# An antibody Fv against a Paenibacillus immunity protein 63 domain

The starting design was an antibody Fv that sat across a loop-rich face of its target, an immunity protein 63 domain-containing protein from Paenibacillus, with both chains making contact. All structures and binding effects described here were predicted by computation, and none was measured.

Target: MSEQKSEIEAVITPLGYLYGRDAIYVDKLYYGLGRRMTLAGEFNGALASKSESDDFVMYTLRFEGVFYFNMVELDLYSDQLPPGQSDIKSNWLEYRQSPLLERAQQNQELKELRHFILFTYDDVFEIACQRYELELHPNKSNAE

Starting design: VH: QVQLQESGPGLVKPSQTLSLTCSFSGFSLNTRGIGVGWIRQPSGKGLEWLAYIEFRGRANYNPSLKSRLTISKDTSKNQVSLKITSVTAADTAVYFCARLAGNWLDYWGQGTLVTVSS VL: DIQMTQSTSSLSASVGDRVTITCRASQRIHRWLAWYQQKPGKAVKLLIYYAKRLHSGVPSRFSGSGSGTDYTLTISSLQQEDFATYFCQQAYDDTITFGQGTKLEIK

Modelled complex:
């Protein structure tokens, strides 16, 4: 018997770590030609470890080279996360090892694949992709 | 501008159900990331969180009291209600409601005293 | 459950003093911590959230610090209106837990 080993760690954003039921909202999900996927919505600054304010911050999260995508409603999510950064909680996590990544290593074209899980207010997204770009959009009307 | 005000019965007999209402203004419970919670403080003692309810109506309860608590909201009236069943003298306290923004209780009401006595 | 301990229940000080109030969590909470001020007959006020961020309208003489399990609230030059009870609160898990409170009294 071979135990599949998974290791997971928190993804840090320009706002730091995002943690909590209300931390990440997805308002739009878009499929694009050429294995592209985009999530857009808001991050809650009150639940961000490095945010300068409590304001919600709009974001666009673009994934390129998407070879796996799964979405499940948050209350239906039943999988247990592997051990990782034991003391730091985050809604956005990256697998350093996973069964998906192990299968991808058997294919030379996919050996640089990255594997993410993202907990949002409504849904859990699981994404395997070659790269991502996160863009934050400061709210012009939120001057304090 | 954000304001919360508690109302309750003042006096409740043991074994009865305590009902509390939080009326608020200056924000809407339809707003993403906003909730309202209940906290109590027995005389001369610390603060004890009871429950909160968030903008989509999901509730979270203090595990030690969960079986006796029900929180609900009426968004059109800007009200949140808490019920505590089977009260005893240990439930005598000042009861506060407060706005939850993220996990932070950023604005509080002034509290209402409830005494449980025969 | 995460327990929050304020080992000092009462502290005496004079106007102008530098005052430090401490709070310890039963496990690491990674700065997911708030400080509240309570005066008799008045609404409780949020002072500090996420360990060191000042809430709107809070005077700059209030500051927060700490990491892991140990956190402090500091008042750099005590004013007459600062005599109150101070509570810490953890926001790390899906429960809300307060410390027992530290009453700051006039000396």
């Amino acid at each position: 018997m071979s135990e599949q080993k998974s290791e997971i760690e928190a993804v840090i954003t320009p706002l730091g770590y995002l943690y909590g039921r209300d931390a990440i909202y997805v308002d739009k999900l878009y499929y694009g030609l050429g294995r592209r996927m985009t999530l857009a919505g808001e991050f809650n600054g009150a639940l961000a470890s490095k945010s300068e304010s409590d304001d919600f911050v709009m974001y666009t999260l673009r994934f390129e080279g998407v070879f796996y995508f799964n979405m499940v409603e948050l209350d239906l999510y039943s999988d247990q996360l592997p051990p990782g950064q034991s003391d730091i909680k985050s809604n956005w996590l990256e697998y350093r090892q996973s069964p998906l990544l192990e299968r991808a290593q058997q294919n030379q074209e996919l050996k640089e694949l990255r594997h993410f899980i993202l907990f949002t207010y409504d849904d859990v997204f699981e994404i395997a992709c070659q790269r991502y770009e996160l863009e934050l959009h400061p709210n012009k009307s939120n001057a304090e | 501008q954000v304001q919360l005000q508690e109302s309750g019965p003042g006096l409740v007999k043991p074994s009865q159900t305590l009902s509390l209402t939080c009326s608020f203004s200056g924000f809407s419970l339809n707003t993403r990331g906003i909730g309202v919670g209940w906290i109590r403080q027995p005389s001369g003692k610390g603060l004890e969180w009871l429950a909160y309810i968030e903008f989509r109506g999901r509730a979270n309860y203090n595990p030690s009291l969960k079986s006796r608590l029900t929180i609900s909201k009426d968004t059109s009236k800007n009200q949140v209600s808490l019920k505590i069943t089977s009260v005893t003298a240990a439930d005598t306290a000042v009861y506060f409601c407060a706005r939850l923004a993220g996990n932070w209780l950023d604005y509080w009401g002034q509290g209402t005293l409830v005494t449980v006595s025969s | 459950d995460i327990q929050m301990t304020q080992s000092t229940s009462s502290l005496s000080a004079s106007v102008g003093d530098r005052v430090t109030i401490t709070c310890r969590a039963s496990q690491r909470i990674h700065r997911w911590l708030a400080w509240y001020q309570q005066k008799p007959g008045k609404a409780v006020k949020l002072l500090i959230y996420y360990a060191k961020r000042l809430h709107s309208g809070v005077p700059s003489r209030f500051s927060g610090s700490g990491s892991g399990t140990d956190y402090t609230l500091t008042i750099s030059s005590l004013q007459q209106e600062d005599f109150a009870t101070y509570f810490c609160q953890q926001a790390y898990d899906d429960t809300i837990t307060f410390g027992q409170g530290t009453k700051l009294e006039i000396k």

Numbering is sequential along each chain and follows no antibody scheme. Heavy Arg32 paired with target Asp27 and Glu42, heavy CDR2 gathered around target Tyr121, and heavy CDR3 lay against target Ala46 and Leu47. Light CDR2 followed the target loop around Ser49, while light CDR1 and CDR3 reached target Asp87 to Lys89.

## Heavy CDR2 and the CDR3 loops

The first mutant had aspartate in place of heavy Glu54 and phenylalanine in place of light Tyr92. Next to the starting design, it was predicted to bind better. The shorter acid kept the hydrogen bond to target Tyr121 and remained near the like charge of target Asp22. Light Phe92 gave up the tyrosine's hydrogen bond to the target Asp87 backbone, still rested on target Lys89, and gained packing and a backbone hydrogen bond with target Tyr19. That aromatic contact may have helped, though neither mutation was tested alone. Both were carried into the working design.

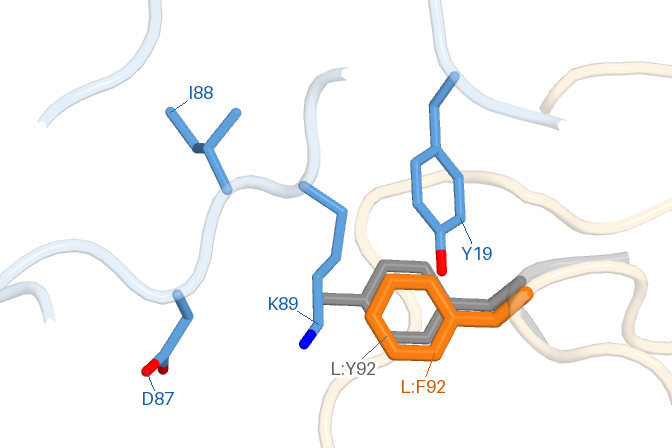
Phenylalanine in place of light Tyr92 near target Tyr19, Asp87 and Lys89, with the old side chain gray, the new one orange and target residues blue. Here and below, any dashes link polar atoms that lie close in one sampled model; the discussion ignores those that don't recur across predictions.

With asparagine in place of heavy Arg56 and arginine in place of heavy Gly102, the computed effect on binding was strongly negative. Heavy Arg56 had lain against target Tyr121 and formed a salt bridge with target Asp122, while the glycine had only grazed target Asn44 and Leu47. The mutant could not be placed reliably, so a lost charge pair and crowding in CDR3 were only possible explanations.

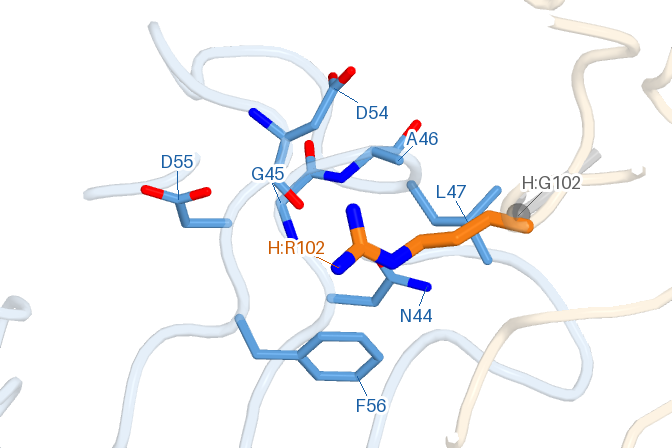
Arginine in place of heavy Gly102, overlaid on the earlier pose near target Asn44, Leu47 and Asp54.

Calculations indicated that aspartate in place of heavy Arg58, with leucine in place of heavy Ala101, strongly disfavored complex formation. The arginine had packed against target Arg21 despite their like charges, and the alanine had brushed target Ala46. No dependable pose emerged. An acid might have suited target Arg21, but the surrounding patch was acidic, and the leucine may also have needed more room.

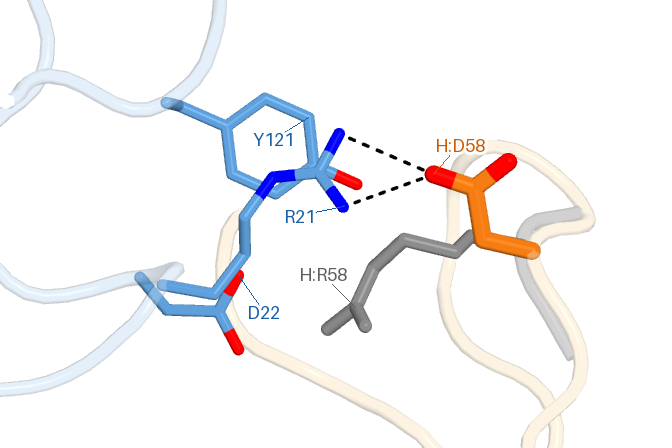
Aspartate in place of heavy Arg58, with target Arg21, Asp22 and Tyr121.

## Light CDR1 and heavy CDR3

The next mutant, with glycine in place of light His30 and serine in place of light Lys52, was predicted to bind better than the working design. The histidine had packed against target Asp87 and Ile88 and hydrogen-bonded to the Asp87 backbone, whereas glycine hardly reached that residue. Light position 52 had no stable contact before or after. Nearby, light Arg53 traded a hydrogen bond to the backbone of target Gly45 for one to target Ser49. These contacts did not explain the gain. Both mutations were kept.

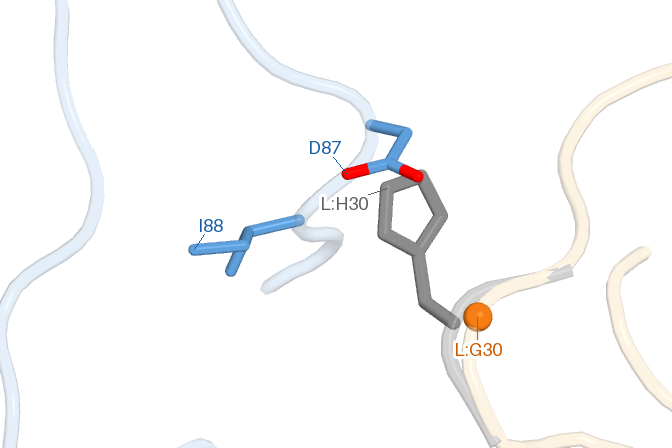
Glycine in place of light His30, beside target Asp87 and Ile88.

The modelled effect of arginine in place of heavy Gly102, together with serine in place of heavy Trp104, was strongly negative. The tryptophan had hydrogen-bonded to the target Ala46 backbone, and the glycine had sat at the edge of the same loop. With no trustworthy pose, the cause remained uncertain, although arginine adds bulk and disfavors backbone shapes open to glycine.

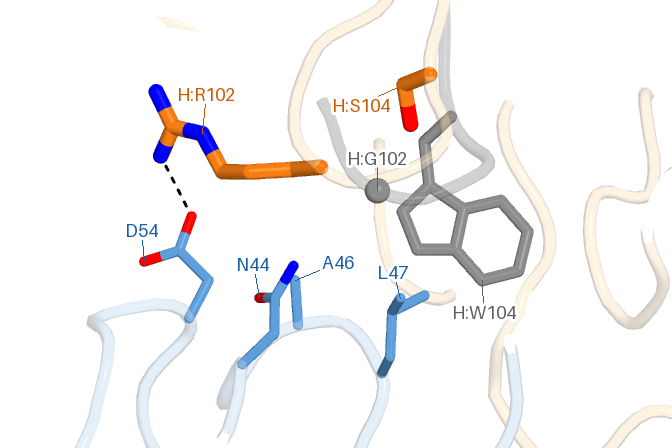
Arginine in place of heavy Gly102 and serine in place of heavy Trp104, with target Asn44, Ala46, Leu47 and Asp54.

## The heavy-chain arginines and light-chain tyrosines

Glutamine in place of heavy Arg32, with isoleucine in place of light Tyr50, strongly disfavored the complex in the calculations. The arginine had lain against target Tyr25 and Phe56 while forming salt bridges with target Asp27 and Glu42, and the tyrosine had covered target Ser49. The new contacts were unresolved, but neutral glutamine could not have supplied those charge pairs.

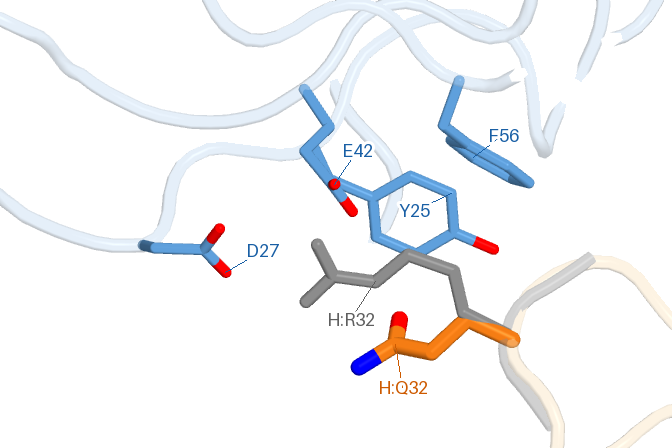
Glutamine in place of heavy Arg32, overlaid on the earlier pose with target Tyr25, Asp27, Glu42 and Phe56.

Next to the working design, a mutant with leucine in place of heavy Arg58 and tryptophan in place of light Tyr50 was expected to bind far worse. In the working design, heavy Arg58 formed a salt bridge with target Asp75. Leucine removed that charge, and the larger ring may have fitted poorly against target Ser49, though there was no reliable pose to check either idea.

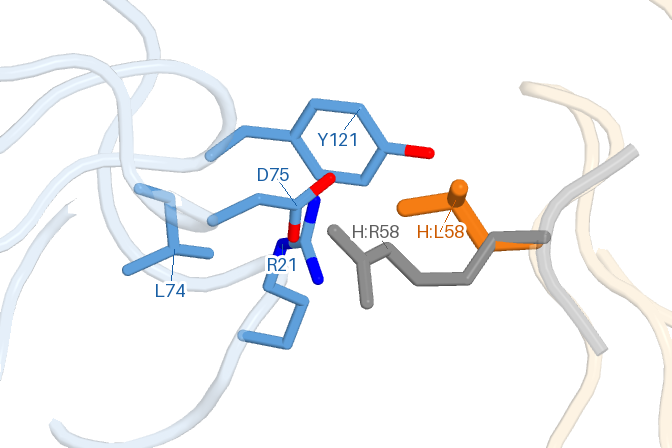
Leucine in place of heavy Arg58, overlaid on the earlier pose with target Arg21, Asp75 and Tyr121.

For leucine in place of heavy Arg32 and proline in place of light Tyr49, the predicted effect was strongly negative. This framework tyrosine had both packed against and hydrogen-bonded to target Asp54. The mutant found no convincing placement. Leucine offered nothing to the acids that heavy Arg32 had engaged, and proline may have distorted the backbone leading into light CDR2.

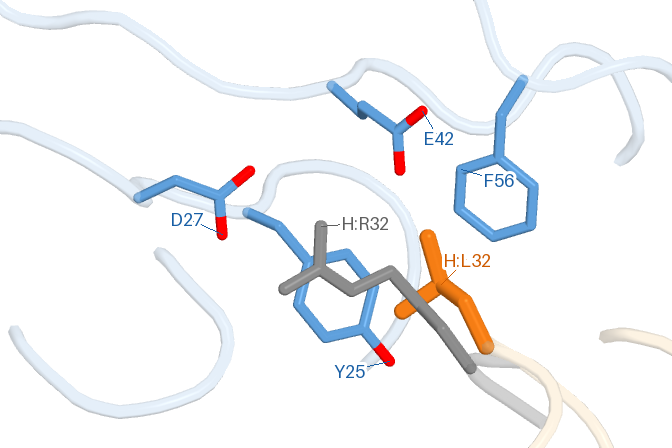
Leucine in place of heavy Arg32, overlaid on the earlier pose with target Tyr25, Asp27, Glu42 and Phe56.

Calculations indicated that isoleucine in place of heavy Arg32 and leucine in place of heavy Gly102 strongly disfavored binding. Again the pose was undetermined. The pair removed the partner of target Asp27 and Glu42 and added bulk beside target Asn44, and either could have been costly.

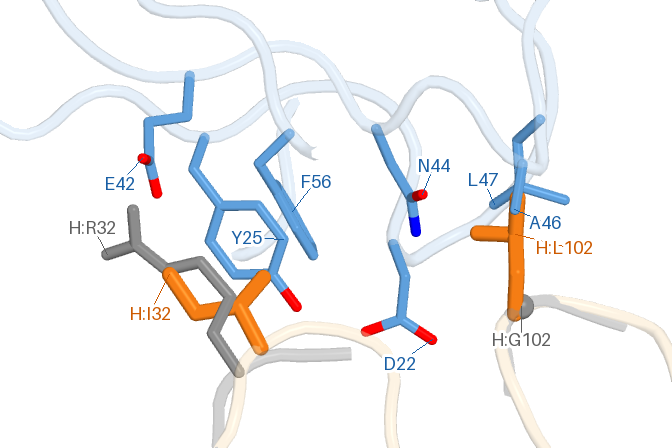
Isoleucine in place of heavy Arg32 and leucine in place of heavy Gly102, overlaid on the earlier pose near target Tyr25, Glu42, Asn44 and Leu47.

## Around the target's Ala46 and Asp87 loops

With asparagine in place of heavy Gly102 and histidine in place of light Gly30, the Fv was predicted to bind worse than the working design. The asparagine hydrogen-bonded to target Asn44 and packed against target Ala46 and Leu47, and the histidine regained its bond to the target Asp87 backbone. Light Arg53 also paired with target Asp54, and light Phe92 gained packing on target Tyr19.

However, heavy Asn103 came off target Leu47, heavy Trp104 lost its hydrogen bond, and light Arg28 no longer packed against target Asp87. A side chain at heavy position 102 may have made its contacts at its neighbors' expense.

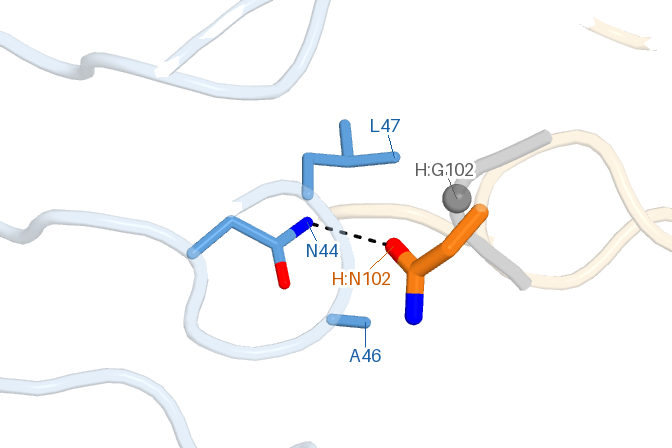
Asparagine in place of heavy Gly102, with target Asn44, Ala46 and Leu47.

The computed effect of histidine in place of heavy Asn103 and alanine in place of heavy Trp104 was strongly negative. Histidine lay against target Leu47 as asparagine had, while alanine lost the bond to target Ala46 and made no lasting contact. These modest changes did not account for so large a drop.

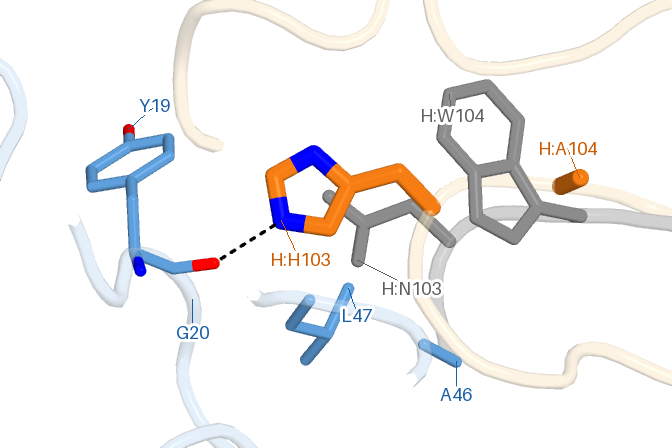
Histidine in place of heavy Asn103 and alanine in place of heavy Trp104, with target Tyr19, Ala46 and Leu47.

In the calculations, tyrosine in place of heavy Arg32 and tryptophan in place of light Tyr50 strongly disfavored complex formation. No credible pose was obtained. A ring might have suited target Tyr25 and Phe56, but it could not replace the arginine's salt bridges, and the tryptophan again added bulk near target Ser49.

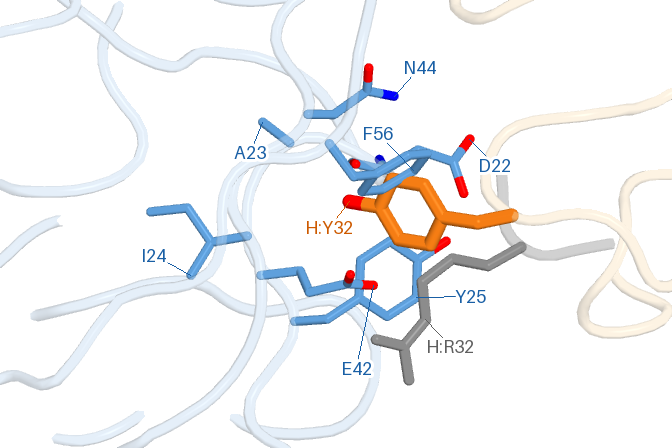
Tyrosine in place of heavy Arg32, overlaid on the earlier pose near target Tyr25, Glu42 and Phe56.

A mutant with leucine in place of heavy Phe55 and aspartate in place of light Arg53 was predicted to bind far worse than the working design. The phenylalanine had packed against target Tyr25 and Tyr121, and the arginine had hydrogen-bonded to the backbone of target Ala48 and Ser49. The mutant's placement was uncertain, but leucine lacks the flat aromatic surface, and aspartate cannot donate such hydrogen bonds.

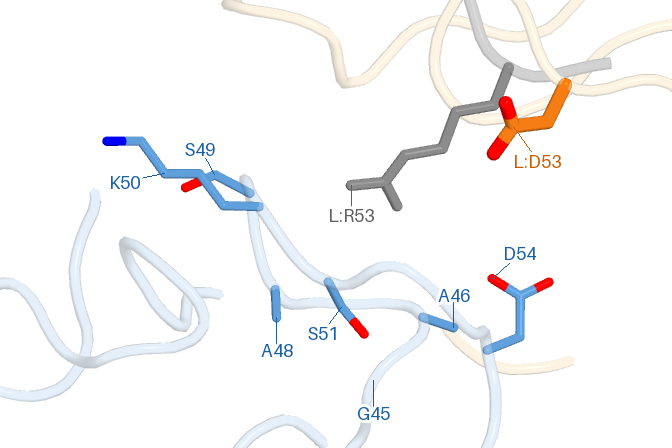
Aspartate in place of light Arg53, near target Ala48, Ser49, Ser51 and Asp54.

With serine in place of heavy Trp104 and histidine in place of light Gly30, the predicted effect on binding was positive. Serine lost the bond to target Ala46 and made no steady contact. Histidine packed against target Asp87 and hydrogen-bonded to its backbone, and light Phe92 gained packing on target Tyr19. Both mutations were kept, though neither could be credited alone. The tryptophan was dispensable here, which suggested that its earlier replacements had suffered from the accompanying mutations at heavy positions 102 and 103.

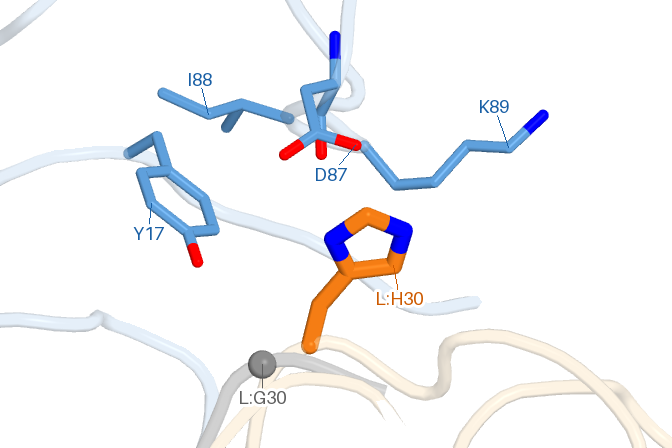
Histidine in place of light Gly30, with target Tyr17, Asp87, Ile88 and Lys89.

## The whole interface

That last mutant was the best overall, with far better predicted binding than the start and an interface modelled with moderate confidence. It carried heavy Asp54 and Ser104 and light Ser52 and Phe92, with light His30 restored.

Final design: VH: QVQLQESGPGLVKPSQTLSLTCSFSGFSLNTRGIGVGWIRQPSGKGLEWLAYIDFRGRANYNPSLKSRLTISKDTSKNQVSLKITSVTAADTAVYFCARLAGNSLDYWGQGTLVTVSS VL: DIQMTQSTSSLSASVGDRVTITCRASQRIHRWLAWYQQKPGKAVKLLIYYASRLHSGVPSRFSGSGSGTDYTLTISSLQQEDFATYFCQQAFDDTITFGQGTKLEIK

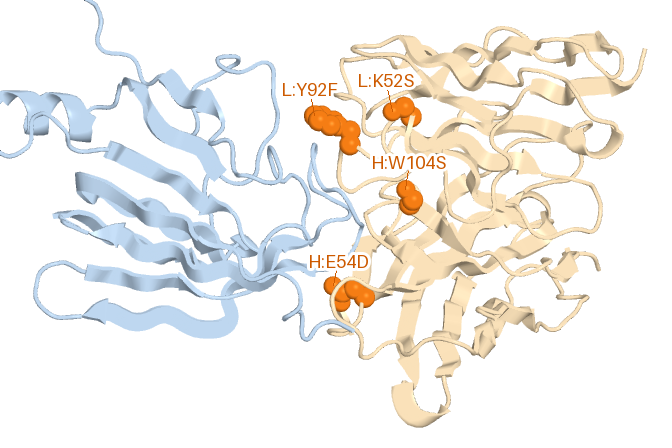
The whole final complex, with the target pale blue, the binder pale orange and side chains that differ from the start as orange spheres.

Because the mutations came in pairs, preferences at single positions remained inferences. The predictions favored arginine at heavy positions 32, 56 and 58, facing the target's acids and aromatic rings, along with an aromatic ring at heavy 55 and a short acid at heavy 54. In heavy CDR3 they favored Gly102 and Asn103, while serine sufficed at 104.

On the light chain, they favored tyrosines at 49 and 50, arginine at 53 to bond with the target backbone, and phenylalanine at 92 against target Tyr19 and Lys89. Light position 30 showed no consistent preference. The changes to avoid, by these predictions, were removing the interface arginines' charge, replacing heavy Phe55 or light Tyr49 or Tyr50, and adding a side chain at heavy position 102.